# Side-chain replacements in a nanobody designed against FeoA

The target is ferrous iron transport protein A (FeoA).

Target sequence: MIKKLSELKSGEQGTLSSYGTGGDLELKRHLLGMGFIKGADIEVEKVAPLGDPMQIKVKGYSVCLRKEEARNIDVEV

Starting nanobody, numbered sequentially along the chain: EVQLLESGGGEVQPGGSLRLSCAASGFTVSSNVMSWYRQAPGKQREWVSTILTSGETFYAESVKGRFTISRDNAKNTLYLQMSSLRAEDTAVYYCATLIVYNGFIYLRNAKYWGQGTLVTVKP

Backbone model:
Amino acid sequence: MIKKLSELKSGEQGTLSSYGTGGDLELKRHLLGMGFIKGADIEVEKVAPLGDPMQIKVKGYSVCLRKEEARNIDVEV
Amino acid sequence: EVQLLESGGGEVQPGGSLRLSCAASGFTVSSNVMSWYRQAPGKQREWVSTILTSGETFYAESVKGRFTISRDNAKNTLYLQMSSLRAEDTAVYYCATLIVYNGFIYLRNAKYWGQGTLVTVKP
Repeated sequence: MIKKLSELKSGEQGTLSSYGTGGDLELKRHLLGMGFIKGADIEVEKVAPLGDPMQIKVKGYSVCLRKEEARNIDVEV
Repeated sequence: EVQLLESGGGEVQPGGSLRLSCAASGFTVSSNVMSWYRQAPGKQREWVSTILTSGETFYAESVKGRFTISRDNAKNTLYLQMSSLRAEDTAVYYCATLIVYNGFIYLRNAKYWGQGTLVTVKP
């Protein structure tokens, strides 16, 4: 089952499947360089009450994404 | 007052090497997530490399294996060692601190930027 990363709730996990065609190219390249690649295991650690930002863990470190940024990332759950 | 000052840019032949420096004042380099970015004429700014407070390093695919980010805590200075330079590496290079919120890294925006140093790889 494929979902957008923005649709996952706190504690949910998945495998990064693909990136959407839109979005910020600079951010995408940074994410890819830090290991947010196809097949990477990811976990949503926390989502702020208004849905922004989302705290995402990969390979033992965490980054914060805006929900609008997370909408461009497909995750297999 | 936070300041970042890049230096070490210049002209170089293809295949050559340069080391860029980013002298920091007003904060401690080793206590911040630090990155290099570049912007070629007429192009959008591009992420190059990041070093975390832990010392873990990350690189854009286009520079992996050729560039090395490092820091010297005694000199409070960030470095970018560039080798095997190509014409497409021609750009103004900027060092930056990333925004850290509640201990977590925002990759989208840098908090502080330097003024940049020009690297030109001659054809």

All structures and binding outcomes described here are computed predictions, and none comes from a laboratory measurement.

Design 1. The replacement R108A removes a CDR3 arginine of the nanobody that forms salt bridges with target E68 and E69 and rests against E69. The design comes out behind in the prediction, so the starting sequence remains the running best. The variant has no reliably modelled pose, but the likely cost is the loss of a positive charge facing acidic target residues.

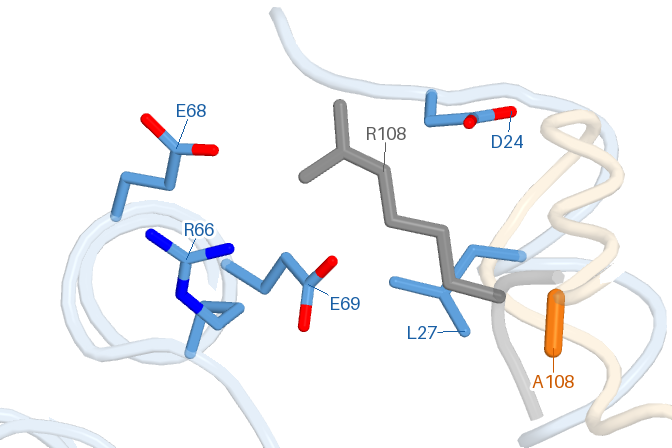
R108A overlaid on the earlier pose, with the old side chain in gray, the new one in orange and target D24, L27, R66, E68 and E69 in blue. Throughout, dashed lines are the polar contacts of just the one model drawn; the text counts only contacts that most of the models share.

Design 2. F104H+L107Q makes two CDR3 positions more polar. Binder F104 lies against target Q55, S62 and C64, while L107 sits among target L27, H30, L31, M34 and V63. The pair is predicted to bind far more weakly than the running best and is dropped. Its placement is uncertain. Glutamine probably suits the largely nonpolar surroundings of L107 poorly, although either replacement could be responsible.

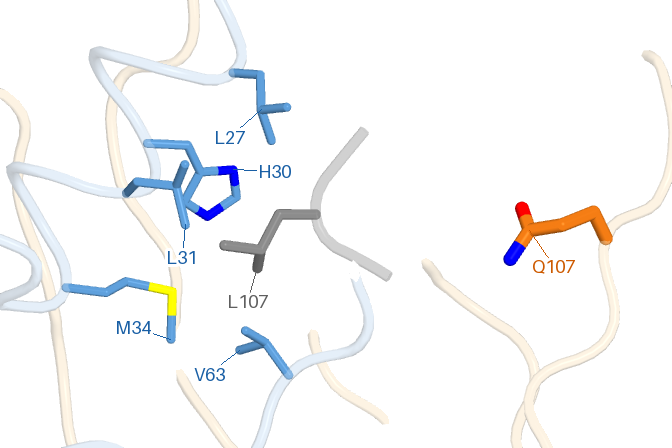
L107Q overlaid on the earlier pose, among target L27, H30, L31, M34 and V63.

Design 3. Y59D+I105M alters a CDR2 tyrosine that only grazes target G33 and a CDR3 isoleucine whose backbone hydrogen-bonds to that of target C64. The predicted effect is strongly negative, and neither replacement is kept. No dependable complex emerges. Aspartate may unsettle CDR2, or flexible methionine may support the backbone pairing less well, but these effects cannot be separated.

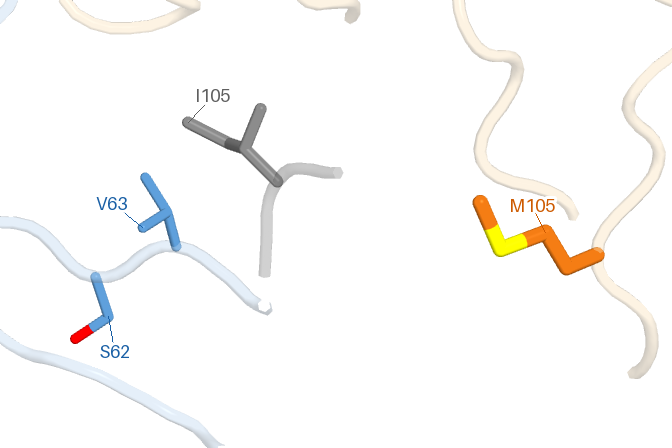
I105M overlaid on the earlier pose, beside target S62 and V63.

Design 4. N102G+F104V shrinks two CDR3 residues. Binder N102 has no lasting contact with FeoA, and F104 covers target Q55, S62 and C64. This design comes out far ahead in the prediction and becomes the running best, carrying both replacements forward. G102 still makes no steady contact, while V104 retains the phenylalanine's partners and adds target V63. Elsewhere, binder W47 trades target R29 for M34, binder L52 reaches target Y61, and binder Y37 and R45 lose their packing and salt bridge, respectively, with target E26. Compact valine may seat the loop better on the target strand, and glycine may ease a turn, but neither can be credited alone.

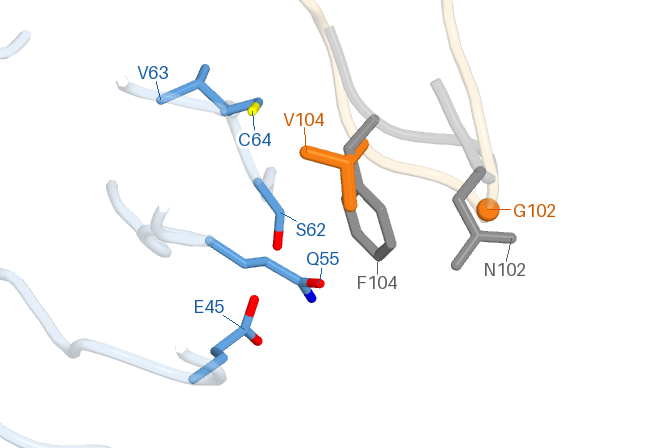
N102G+F104V with target E45, Q55, S62, V63 and C64.

Design 5. F58V+V104D replaces a CDR2 ring that rests on target G33, M34 and Y61, along with the valine lying on target Q55, S62, V63 and C64. Binding is predicted to be much weaker, and the running best stands. The new contacts cannot be assigned with confidence. Lost aromatic packing and a charge pressed against the strand are both plausible causes.

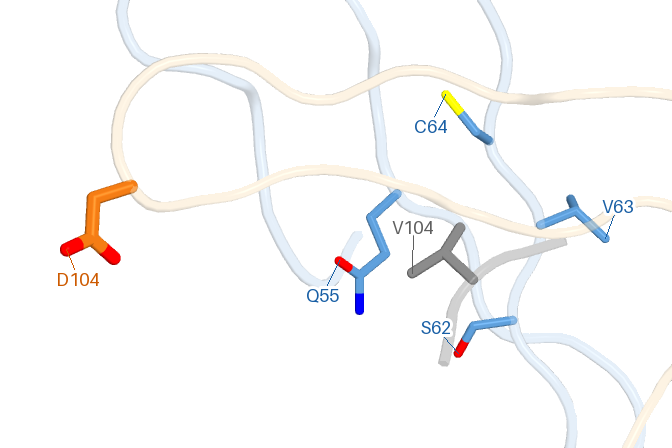
V104D overlaid on the earlier pose, facing target Q55, S62, V63 and C64.

Design 6. Y106D puts aspartate in place of the CDR3 tyrosine that leans on target C64. The design falls far behind the running best in the prediction and is set aside. Although no trustworthy pose is available, a short, charged side chain is probably a poor substitute for a ring covering cysteine.

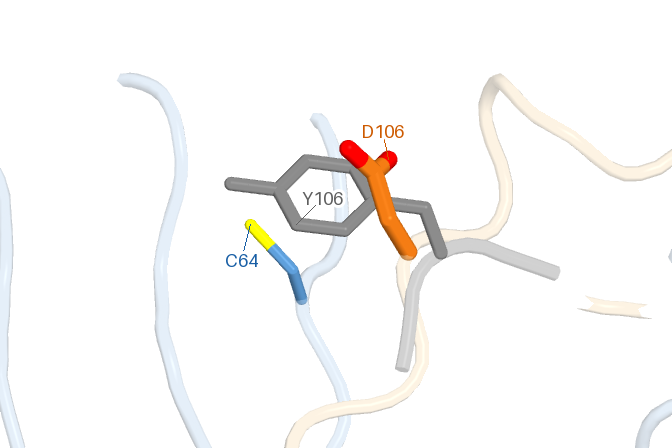
Y106D beside target C64.

Design 7. V104Q+L107T changes the valine on target Q55, S62, V63 and C64 and the leucine nestled among target L27, H30, L31, M34 and V63. The predicted effect is large and negative, leaving the running best unchanged. The binding geometry is unresolved. Both replacements put polar groups where hydrocarbon was packed, and threonine has less reach than leucine, so either may contribute.

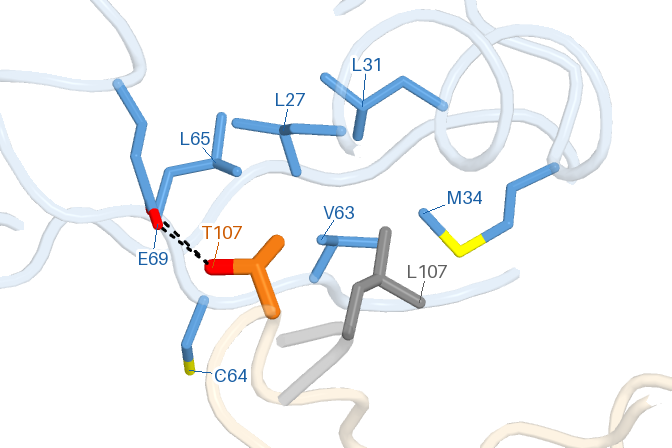
L107T with target L27, L31, M34, V63, C64, L65 and E69.

Design 8. Y106W enlarges the CDR3 ring that contacts target C64. The variant is predicted to bind more weakly than the running best and is not kept. W106 touches target P53 as well as C64. Binder Y37 and R45 regain their interactions with target E26, and binder W47 returns from target M34 to R29. The larger ring may push the nanobody back toward its starting arrangement, which would explain why added contacts bring no benefit.

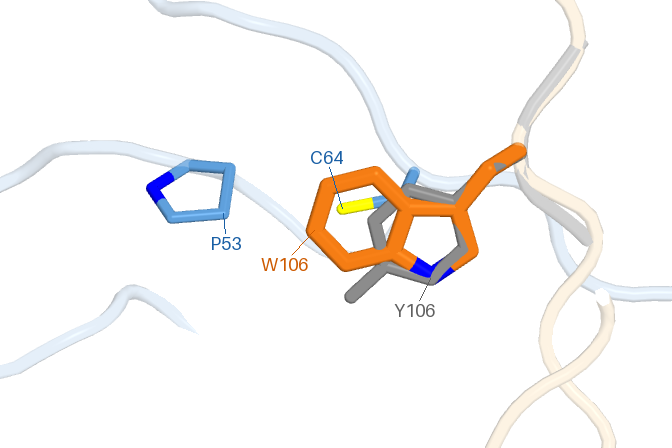
Y106W beside target P53 and C64.

Design 9. V104T exchanges a methyl group for a hydroxyl in the side chain facing target Q55, S62, V63 and C64. In the prediction this design comes out far behind, so valine stays. The complex cannot be placed reliably. Because threonine closely matches valine in size and branching, the result suggests that this site needs nonpolar character and that shape alone is insufficient.

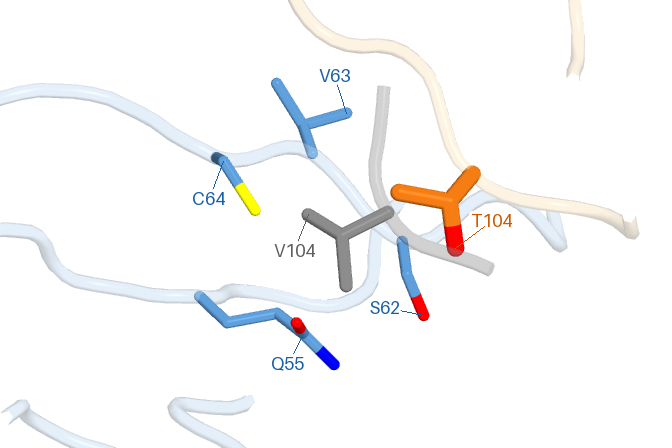
V104T with target Q55, S62, V63 and C64.

Design 10. V104N+Y106M alters two CDR3 residues that both touch target C64, with the valine also meeting target Q55, S62 and V63. The pair is predicted to bind much more weakly than the running best and is discarded. Its contacts are uncertain. A polar amide at 104 is a likely liability, and the effect of methionine at 106 cannot be read separately.

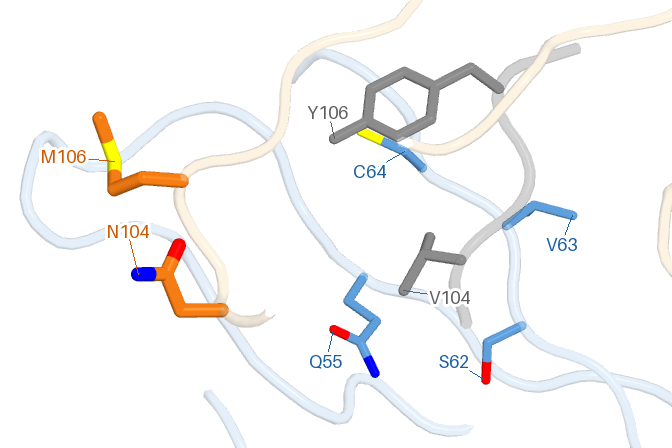
V104N+Y106M overlaid on the earlier pose, against target Q55, S62, V63 and C64.

Design 11. T50A trims a CDR2 threonine that only brushes target H30 and M34 in the running best. The predicted effect is strongly negative, and threonine is retained. No reliable pose results, and such light contacts do not explain so large a loss. T50 hydrogen-bonds to target H30 in the starting design, so it may help organize this part of the interface.

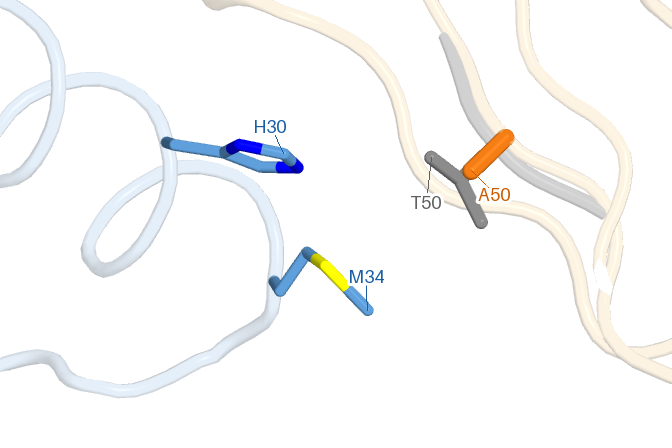
T50A overlaid on the earlier pose, near target H30 and M34.

Design 12. R108N replaces the CDR3 arginine, which in the running best lies against target D24, L27 and E69 and forms salt bridges with D24 and E69. The design lands far behind in the prediction and is dropped. N108 retains only a glancing contact with target L27. Together with R108A, this points to a need for length and positive charge to engage the acidic patch.

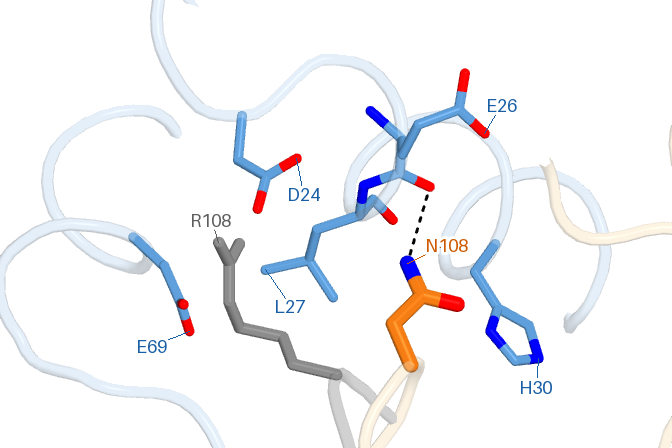
R108N with target D24, E26, L27, H30 and E69.

Design 13. Y106F removes the hydroxyl from the tyrosine resting on target C64. Predicted binding is essentially unchanged, and the running best keeps tyrosine. F106 contacts the same cysteine. The hydroxyl therefore appears dispensable, and comparison with aspartate and tryptophan suggests that a six-membered aromatic ring is what fits.

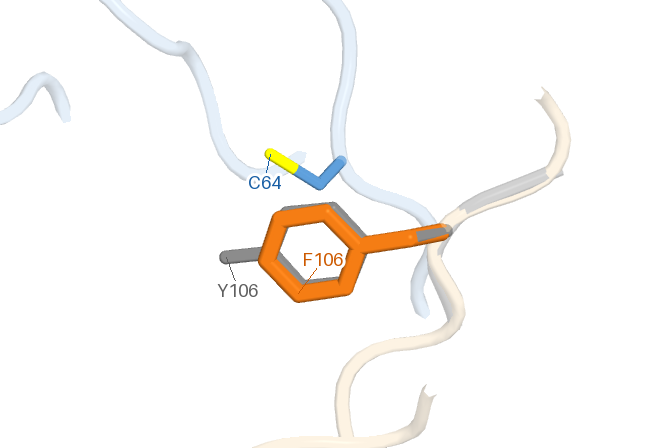
Y106F beside target C64.

Design 14. I105E introduces a negative charge at the CDR3 residue whose backbone now hydrogen-bonds to the backbones of target S62 and C64. The variant is predicted to bind far more weakly, so isoleucine stays. Its pose is poorly defined. Glutamate could make the same bonds in principle, but β-branched isoleucine favors an extended strand and probably holds the backbone in a better shape for pairing.

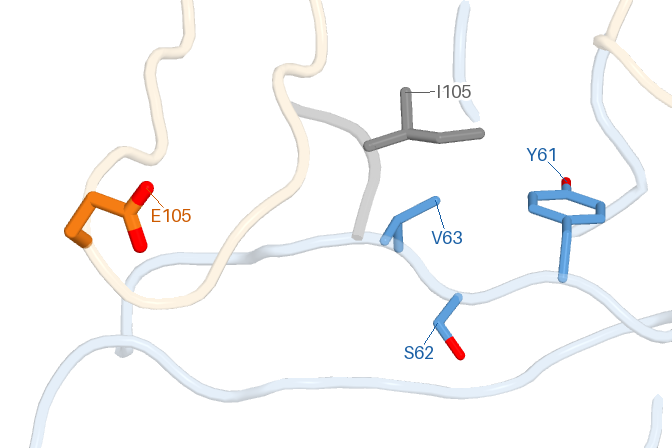
I105E overlaid on the earlier pose, near target Y61, S62 and V63.

Design 15. V104N, now made alone, puts an amide where valine meets target Q55, S62, V63 and C64. The predicted effect is large and negative, and the running best holds. No dependable contacts can be read. As with threonine, the likely cost is shielding a polar group from water, which could also account for design 10 without any contribution from Y106M.

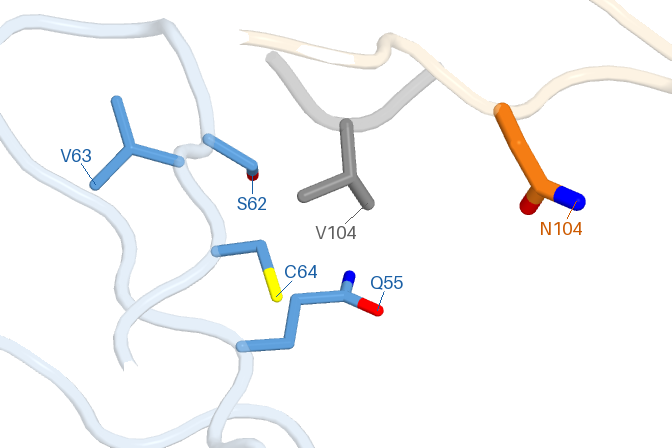
V104N overlaid on the earlier pose, facing target Q55, S62, V63 and C64.

Design 16. I105H places an imidazole ring on the residue that pairs through its backbone with target S62 and C64. This design comes out far behind the running best in the prediction and is not retained. The modelled placement is unreliable. Like glutamate and methionine, histidine lacks β-branching, consistent with the inference that isoleucine supports the strand pairing.

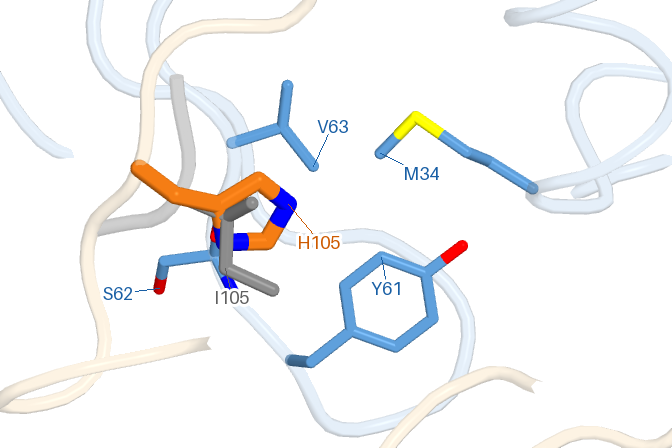
I105H with target M34, Y61, S62 and V63.

Design 17. E56Q neutralizes a CDR2 glutamate that makes only marginal contact with target K59. The design is predicted to bind more tightly and becomes the running best. Q56 forms a hydrogen bond to the backbone of target K59. An amide can donate a hydrogen bond where a carboxylate cannot, and the glutamate had no salt bridge to this lysine, so the gain probably comes at little cost.

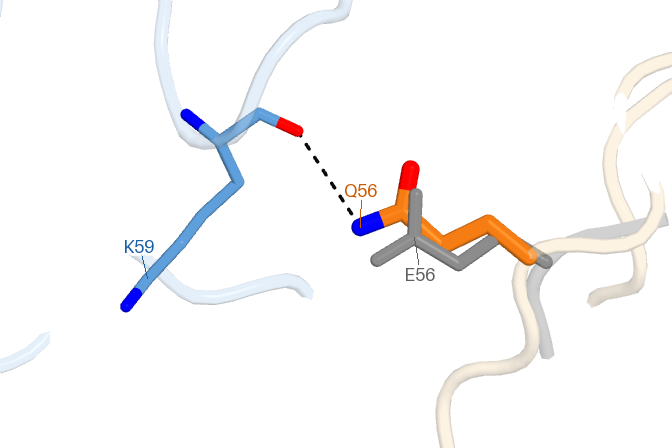
E56Q beside target K59.

The best design overall is design 17, which carries E56Q+N102G+F104V. It comes out far ahead of the starting nanobody in the prediction, and its interface is modelled with confidence.

Final sequence: EVQLLESGGGEVQPGGSLRLSCAASGFTVSSNVMSWYRQAPGKQREWVSTILTSGQTFYAESVKGRFTISRDNAKNTLYLQMSSLRAEDTAVYYCATLIVYGGVIYLRNAKYWGQGTLVTVKP

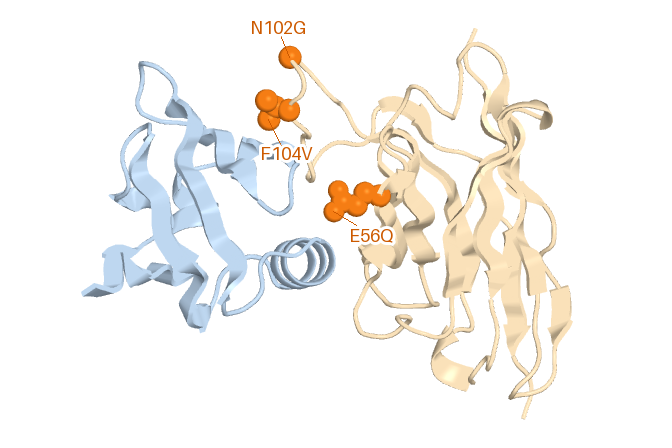
The final complex, with FeoA in pale blue, the nanobody in pale orange and the side chains that differ from the start as orange spheres.

Against FeoA, the predictions favor a CDR3 that pairs backbone to backbone with the target strand from S62 to C64, with binder positions 104 to 108 carrying much of the interface. They favor small, nonpolar valine at 104, here accompanied by glycine at 102, followed by isoleucine at 105 and tyrosine or phenylalanine at 106. Position 108 does best with a long, positive side chain that reaches target E69 and nearby acids. Binder L107 fills the nonpolar patch around target L27, L31, M34 and V63, and binder F58 covers target G33, M34 and Y61, although neither is replaced in isolation.

Around this core, binder W47 and L52 add packing, and the predictions favor threonine at 50 and glutamine at 56, where it can bond to the backbone of target K59. They disfavor polar or charged side chains at 104 and 105, aspartate or tryptophan at 106, short neutral residues at 108 and alanine at 50.